# Side-chain swaps in an antibody Fv against the XerD core-binding domain

Target, the core-binding domain of Proteus mirabilis tyrosine recombinase XerD: EDNDVIIEQFLDSIWLEQGLSANTLSAYRLDLQALSQWLVTQKLNWLSVTTLDLHAFLATRLDEGYKATSAARLLSTLRRFFQYLY

Starting Fv: VH: QVQLVQSGAEVKKPGSSVKVSCKASGYTFLIYYLHWVRQAPGQGLEWMGEIIPGDGLADYNQRFKGRVTITADESTSTAYMELSSLRSEDTAVYYCARSLSLFILAMGIWGQGTLVTVSS VL: DIVMTQTPLSLSVTPGQPASISCRSSQSIDYSKPFSFVHWYLQKPGQSPQLLIYEVSNRASGVPDRFSGSGSGTDFTLKISRVEAEDVGVYYCMQQRGITYTFGQGTKLEIK

Computed backbone of the complex, before any changes:
């Protein structure tokens, strides 16, 4: 699907730029895939998603019991991802 | 009460390094961005970089990449900015600042500033 | 690199009169997109900067309603409907784009 292609292009880009470990890249992939799936449930995509939508997604992850450090990683991943898309 | 308390003023010689600390209290250190911003005498604000301690990765203004290192120590709730190969034009007040909230990333809370003077 | 250009660089205002500060970005800012915003800060004499307006138009806590922000595209504006003596200082806009932040050069506001 187009969302998966965009995710992999992003991951390739940051792997080349920053030399991230396989574990870090895997964590970023899982985070972005979860967001991609959530966007579908909201009838959204990468072009239509807003800051408020992302805040709702992050809040959902915290409500499900995700650790603060996982939320911090997710926020960091999202900021880099959207900078890449711009 | 959320506070950011910075280390004291420093006088440095050109070519040396400085490490400024920013002690955070009153909030969950790991999940808010901390930024470093400097202001040379009579000049405007210049963003240097950021870190979210929970992630441990810093992002830098490209103008400073290679000279600036931003780190965080979870055990002491303290962030650090180290600037190497100092020049006289690095004389400035250095601020740390925290994002307003978890989701709103504007710099809502500021430290008191640390004057670093670079002179021969 | 993104450049944020403020005008005017200096402003002298009679108390009670309005003031307007413009900030122009070298690149278009679509703040409907995530992590793409303009924020405004005030640095009063001898103090650290303080947040006034976040995400284009939202007032930070404790900021009087005489302050408002607006704009789109490359042009953003901070307005003060009735300037008071406590409003003196230097005003900065700042672009947020992803993980990059860029300040404007500042606008000094003085009372006539």
């Amino acid at each position: 699907e187009d969302n998966d292609v965009i995710i992999e292009q992003f991951l390739d880009s940051i792997w080349l730029e920053q030399g991230l470990s396989a574990n870090t890249l895997s964590a970023y992939r899982l985070d972005l895939q979860a967001l991609s799936q959530w966007l579908v449930t909201q009838k959204l995509n990468w072009l239509s998603v807003t800051t408020l939508d992302l805040h709702a997604f992050l809040a959902t992850r915290l409500d499900e019991g995700y650790k603060a450090t996982s939320a911090a990683r997710l926020l960091s991943t999202l900021r880099r991802f959207f900078q890449y898309l711009y | 009460q959320v506070q950011l308390v910075q280390s004291g003023a420093e006088v440095k010689k050109p070519g040396s390094s400085v490490k400024v600390s920013c002690k955070a209290s009153g909030y969950t250190f790991l999940i808010y961005y901390l930024h470093w911003v400097r202001q040379a005498p009579g000049q405007g604000l210049e963003w240097m970089g950021e870190i979210i301690p929970g992630d441990g990765l810093a992002d830098y203004n490209q103008r400073f990449k290679g000279r600036v290192t931003i780190t965080a120590d979870e055990s002491t709730s303290t962030a650090y900015m180290e600037l190497s190969s100092l020049r006289s034009e690095d004389t400035a007040v250095y601020y740390c600042a925290r994002s307003l909230s978890l989701f709103i990333l504007a710099m809502g809370i500021w430290g008191q500033g640390t004057l670093v003077t670079v002179s021969s | 690199d993104i450049v944020m250009t403020q005008t005017p660089l200096s402003l002298s205002v009679t108390p009670g009169q309005p003031a307007s500060i413009s900030c122009r970005s070298s690149q278009s800012i679509d703040y409907s997109k995530p992590f793409s915003f303009v924020h405004w800060y005030l640095q009063k004499p001898g103090q650290s900067p303080q947040l006034l307006i976040y995400e284009v138009s939202n007032r930070a806590s404790g900021v009087p309603d005489r302050f408002s922000g607006s704009g789109s595209g490359t042009d953003f504006t901070l307005k003060i409907s009735r300037v008071e003596a406590e409003d003196v200082g230097v005003y900065y806009c700042m672009q947020q784009r992803g993980i990059t932040y860029t300040f404007g050069q500042g606008t000094k506001l003085e009372i006539k």

Binder residues are marked heavy or light and numbered sequentially along each chain; unmarked residues are the target's. The mostly helical site combines a hydrophobic patch (Leu54, Leu58, Leu75, Leu78, Phe82) with the charged Arg79 and Arg80, and extends to Ala68 and Tyr86. All structures are computed, and every outcome describes the predicted quality of the interface, untested by experiment.

## The heavy-chain loops and light CDR3

Round 1 puts asparagine in place of both heavy Leu30, which rests against Thr69, and light Thr100, which grazes Gln83. The pair is predicted to be harmless, and the starting design remains the current lead. Both asparagines only brush those partners, suggesting that the Thr69 contact matters little.

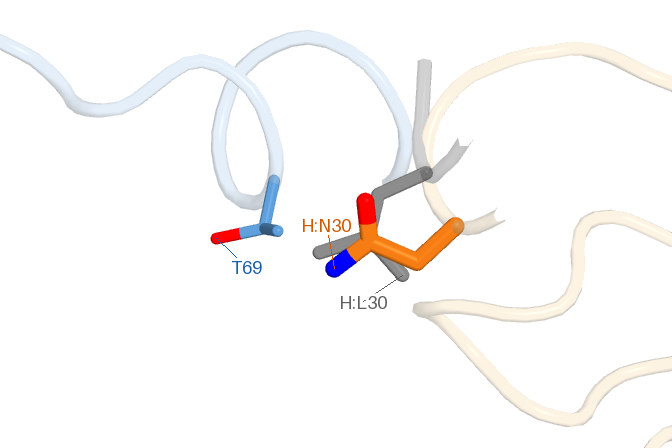
Asparagine in place of heavy Leu30 near Thr69, with the old side chain gray, the new one orange and the target blue. Each close-up shows one of several predicted models, with close polar atoms joined by dashes; the text counts only contacts that most of the models share.

Round 2 tries threonine in place of heavy Asp55 and phenylalanine in place of light Tyr101, removing hydrogen-bond partners of Ser76 and Arg79, respectively. The predicted effect is neutral. Threonine meets Arg73, phenylalanine skims Arg79, and heavy Tyr33 gains a hydrogen bond to the Ser76 backbone that may offset the losses.

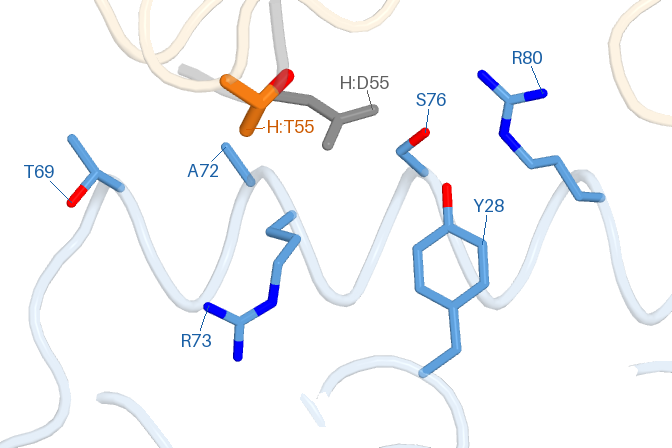
Threonine in place of heavy Asp55, with Arg73 and Ser76.

Round 3 has isoleucine in place of heavy Phe103, which lies against His55 and Leu58, and valine in place of light Tyr31, which lacks a consistent partner. Predicted binding is essentially unchanged. Isoleucine keeps the same contacts, so an aromatic ring appears unnecessary here.

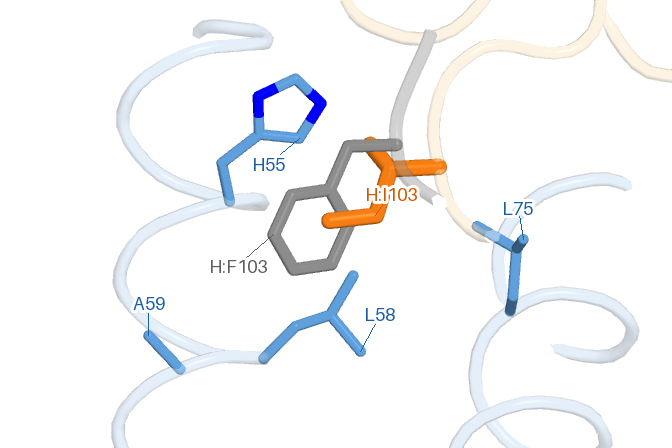
Isoleucine in place of heavy Phe103, with His55 and Leu58.

Round 4 introduces methionine in place of light Gly98 and isoleucine in place of light Tyr101. Both originals hydrogen-bond to Arg79, glycine through its backbone. The swaps are predicted to be harmless. Methionine retains the backbone bond and reaches Phe82, Gln83 and Tyr86, while isoleucine nearly loses Arg79; gains and losses may cancel.

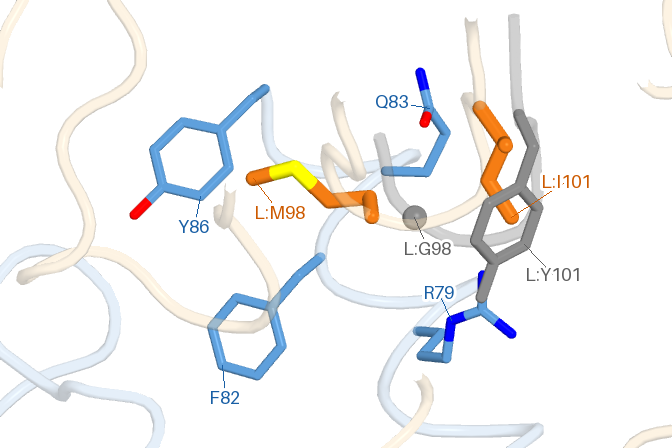
Methionine in place of light Gly98 and isoleucine in place of light Tyr101, with Arg79, Phe82, Gln83 and Tyr86.

Round 5 tests isoleucine in place of heavy Asp55, the Ser76 partner. The predicted effect is negligible. Nonpolar contact with Ala72 and Arg73 apparently compensates for the hydrogen bond.

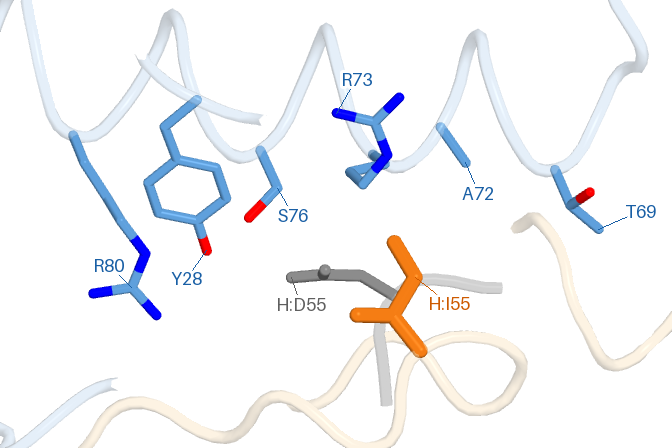
Isoleucine in place of heavy Asp55, with Ala72, Arg73 and Ser76.

Round 6 puts isoleucine in place of light Arg97, which leans on Tyr86. This is predicted neither to improve nor to impair binding. Isoleucine only grazes Gln83 and Tyr86, so the arginine's contact seems dispensable.

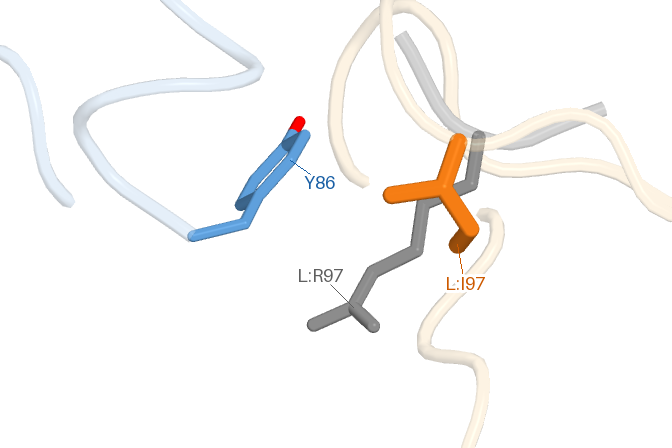
Isoleucine in place of light Arg97, with Tyr86.

Round 7 uses leucine in place of light Ile99, which contacts Arg79, Arg80 and Gln83 and makes a backbone hydrogen bond to the last. The swap is predicted to improve binding, and this variant becomes the current lead. Leucine keeps those interactions, while the light Phe35 backbone gains a bond to Thr51 and light Arg97 and light Tyr101 lose some packing. Moving the side-chain branch may let the loops settle differently, though the contacts give no clear explanation.

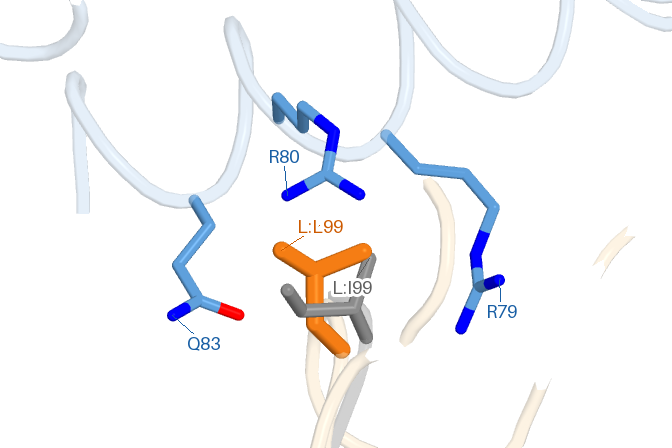
Leucine in place of light Ile99, with Arg79, Arg80 and Gln83.

## Around Arg79 and Tyr86

Round 8 combines arginine in place of heavy Ile31 and light Thr100 with leucine in place of heavy Tyr33 and light Tyr101. The isoleucine touches Ala68, Thr69 and Ala72, the threonine has no regular partner, and both tyrosines hydrogen-bond to Arg79. The set is predicted to destabilize the complex severely. The new arginines make only glancing contacts, and of the leucines only heavy Leu33 reaches Arg79. Lost hydrogen bonding and added positive charge near a basic site are plausible causes, but no swap is isolated.

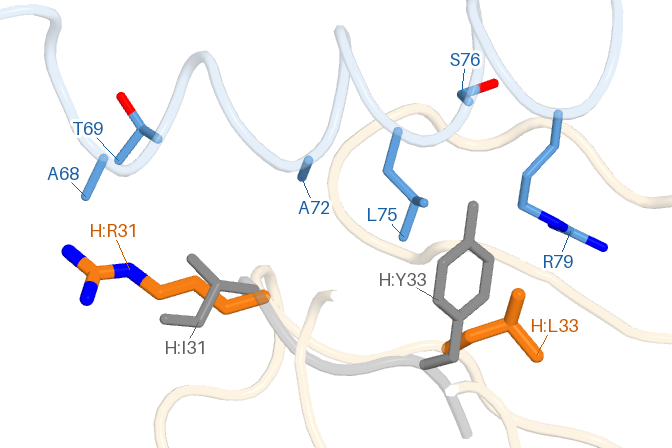
Arginine in place of heavy Ile31 and leucine in place of heavy Tyr33, with Ala68, Ala72 and Arg79.

Round 9 brings glutamate in place of heavy Asp59, salt-bridged to Arg80, and methionine in place of light Lys33, which brushes Thr51 and Tyr86. The predicted effect is neutral. Methionine settles against Tyr86 and the salt bridge survives, suggesting that either acid serves Arg80.

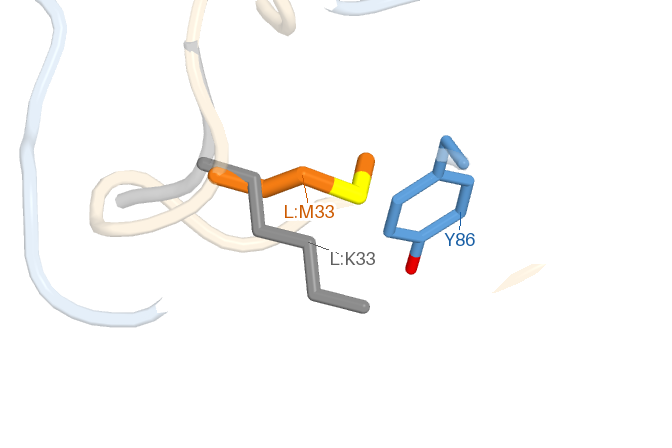
Methionine in place of light Lys33, with Tyr86.

Round 10 tests phenylalanine in place of light Ser36, which scarcely reaches Tyr86. It is predicted to be harmless but is not kept. The ring meets Tyr86 while the light Pro34 backbone loses its bond to that residue, perhaps an even trade.

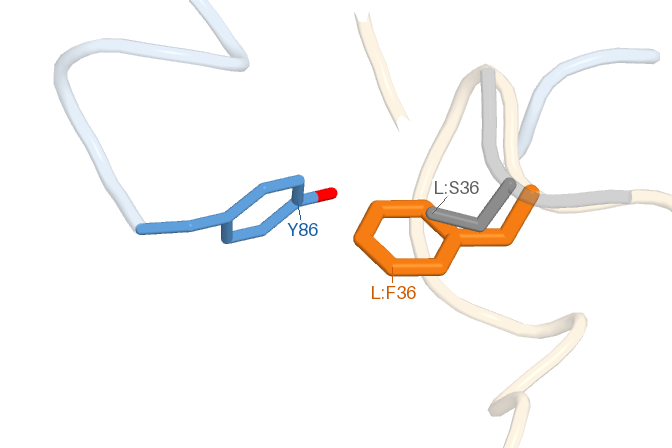
Phenylalanine in place of light Ser36, with Tyr86.

Round 11 puts phenylalanine in place of heavy Tyr33, bonded to Arg79, and methionine in place of heavy Asp55, bonded to Ser76. The pair is predicted to impair binding. Phenylalanine contacts Leu75 and Arg79 and methionine contacts Tyr28 and Arg73, but both hydrogen bonds disappear. Since heavy position 55 tolerates other swaps, the missing hydroxyl is the likelier, though unproven, cause.

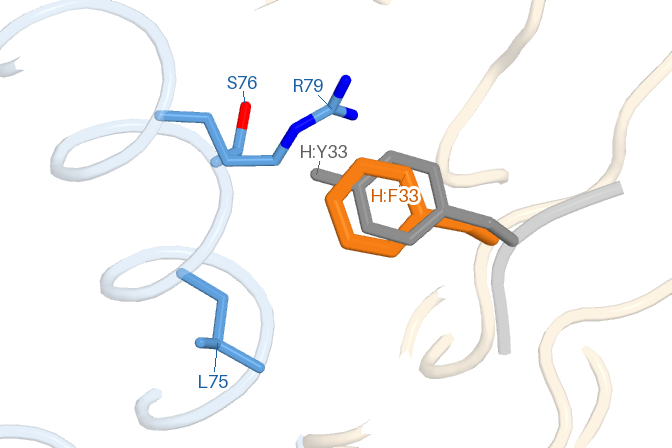
Phenylalanine in place of heavy Tyr33, with Leu75, Ser76 and Arg79.

Round 12 has glutamine in place of heavy Glu50, salt-bridged to Arg79, and asparagine in place of light Arg97, now only skimming Gln83. Predicted binding holds level. Asparagine stays peripheral, and glutamine hydrogen-bonds to Arg79, so a neutral polar partner may suffice.

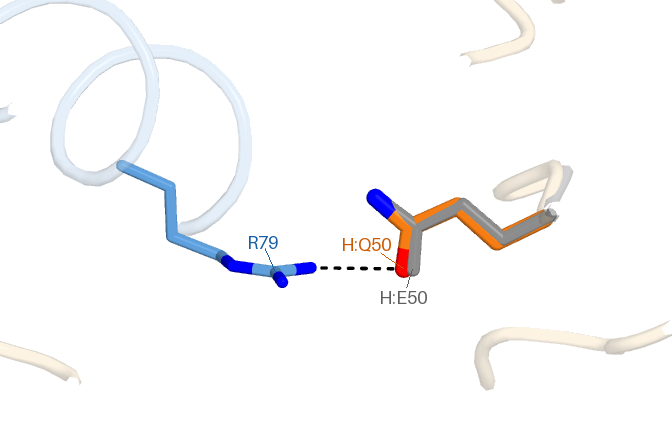
Glutamine in place of heavy Glu50, with Arg79.

Round 13 tries isoleucine in place of heavy Tyr33, the Arg79 partner, and methionine in place of light Pro34, which sits against Val49, Thr50, Leu54 and Phe82. The predicted effect is negative. Methionine preserves the proline's contacts and adds Thr51, whereas isoleucine touches Leu75 and Arg79 without a hydrogen bond. Loss of the tyrosine is again the suspect, although methionine may contribute.

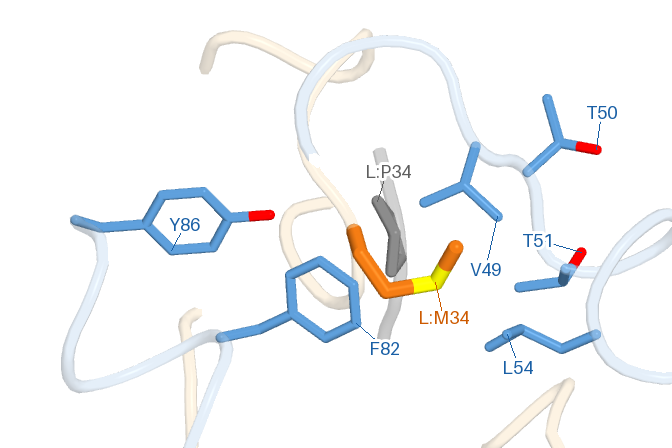
Methionine in place of light Pro34, with Val49, Thr50, Thr51, Leu54 and Phe82.

## The hydrophobic patch and the surface facing heavy CDR2

Round 14 pairs leucine in place of heavy Ile52, which touches Ala72, with tyrosine in place of light Phe35, which nestles among Leu54, Leu75, Leu78, Arg79 and Phe82. Together they are predicted to stabilize the complex, and both enter the current lead. Leucine keeps Ala72, tyrosine trades Phe82 for side-chain contact with Thr51, and the heavy Gly54 backbone bonds to Arg73. Either conservative swap could be refining the fit.

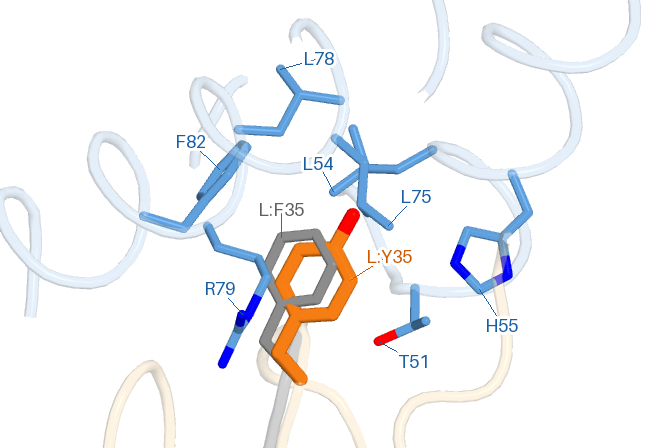
Tyrosine in place of light Phe35, with Thr51, Leu54, Leu75, Leu78, Arg79 and Phe82.

Round 15 introduces aspartate in place of heavy Leu52, on Ala72, and phenylalanine in place of heavy Leu57, which contacts Leu20 and Arg80. The combination is predicted to be very harmful. The variant cannot be placed reliably on the target, so its contacts are unknown. A charge against nonpolar Ala72 or crowding by the ring could be responsible.

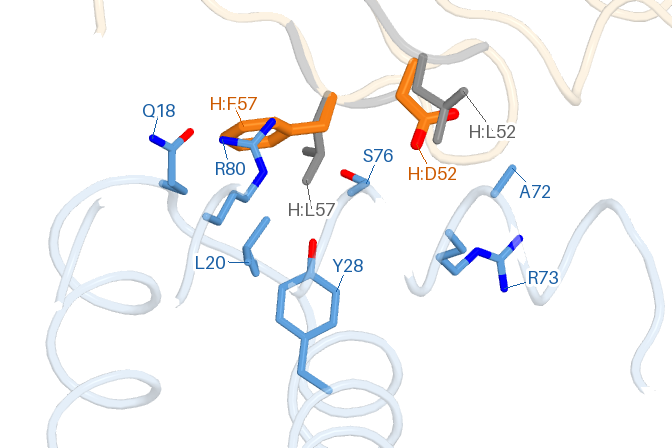
Aspartate in place of heavy Leu52 and phenylalanine in place of heavy Leu57, overlaid on the current lead's pose, with Leu20, Ala72 and Arg80.

Round 16 puts isoleucine in place of heavy Asp55 and heavy Phe103, proline in place of heavy Leu102, and phenylalanine in place of light Arg97. Beforehand, the aspartate bonds to Ser76, heavy Phe103 contacts His55 and Leu58, the leucine touches Ala72, and the arginine grazes Gln83. The predicted effect is positive, and all four swaps carry forward.

Heavy Pro102 now meets Leu58 and Leu75, heavy Ile103 spans Thr51, Leu54, His55 and Leu75, and heavy Ser101 hydrogen-bonds to His55. Heavy Ile55 lies against Ala72 and Arg73, while light Phe97 finds no lasting partner. Both isoleucines appear in earlier neutral rounds, so proline may be reshaping heavy CDR3 over the patch, but the gain belongs to the set.

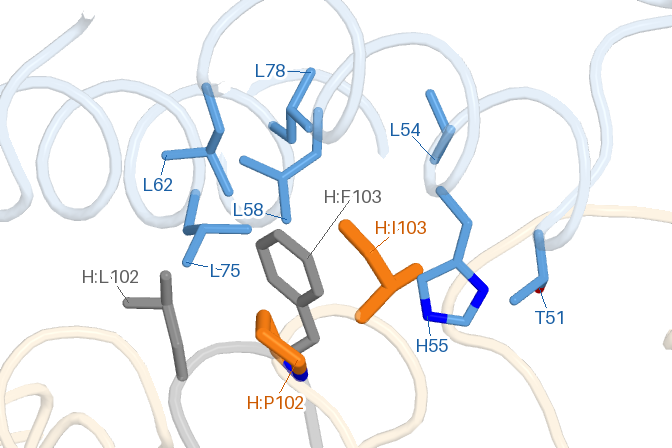
Proline in place of heavy Leu102 and isoleucine in place of heavy Phe103, with Thr51, Leu54, His55, Leu58 and Leu75.

Round 17 uses aspartate in place of heavy Leu57, now only brushing Ser76 and Arg80, and phenylalanine in place of light Ser36, in faint contact with Tyr86. The pair is predicted to be helpful and is kept. Aspartate hydrogen-bonds to Ser76 and forms a salt bridge with Arg80, while phenylalanine contacts Gln83 and Tyr86. Charge pairing is a likely reason, since the phenylalanine alone is neutral in round 10, although it could matter more alongside light Phe97, which now also reaches Tyr86.

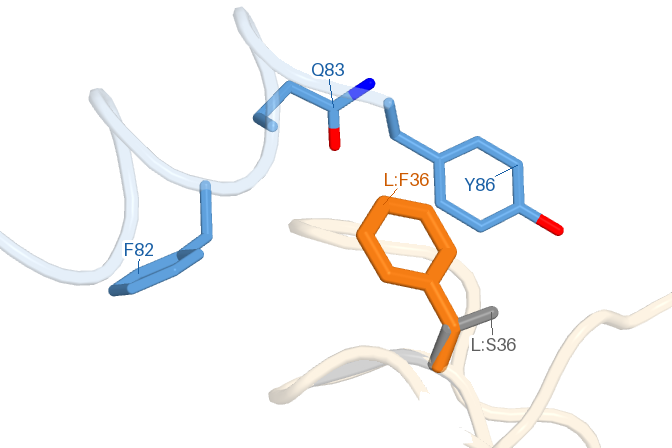
Phenylalanine in place of light Ser36, with Phe82, Gln83 and Tyr86.

## The whole interface

The best design overall comes from round 17, with a confidently modelled interface and predicted binding far better than at the start.

Final Fv: VH: QVQLVQSGAEVKKPGSSVKVSCKASGYTFLIYYLHWVRQAPGQGLEWMGEILPGIGDADYNQRFKGRVTITADESTSTAYMELSSLRSEDTAVYYCARSLSPIILAMGIWGQGTLVTVSS VL: DIVMTQTPLSLSVTPGQPASISCRSSQSIDYSKPYFFVHWYLQKPGQSPQLLIYEVSNRASGVPDRFSGSGSGTDFTLKISRVEAEDVGVYYCMQQFGLTYTFGQGTKLEIK

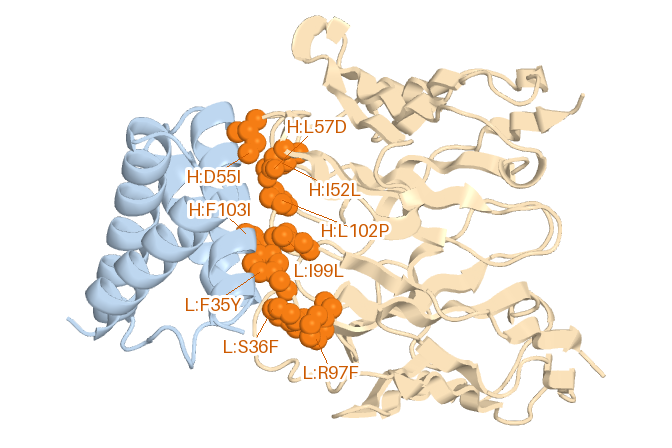
The final complex, with the target pale blue, the binder pale orange and side chains that differ from the start as orange spheres.

The predictions favor polar partners around the target's Arg79 and Arg80. Arg79 is surrounded by heavy Glu50, light Tyr101, the light Gly98 backbone and heavy Tyr33. Every variant lacking heavy Tyr33 fares worse, though always with other swaps present, and the final model shows its packing without the hydrogen bond. Arg80 suits acids at heavy positions 57 and 59.

Over the hydrophobic patch, the models favor heavy Pro102, heavy Ile103, light Pro34 and an aromatic ring at light position 35. Ala72 suits an aliphatic residue at heavy position 52, leucine is preferred at light position 99, and Tyr86 accommodates phenylalanines at light positions 36 and 97. The predictions argue against replacing heavy Tyr33, especially while adding arginines, and against combining an acid at heavy position 52 with a bulky ring at heavy position 57.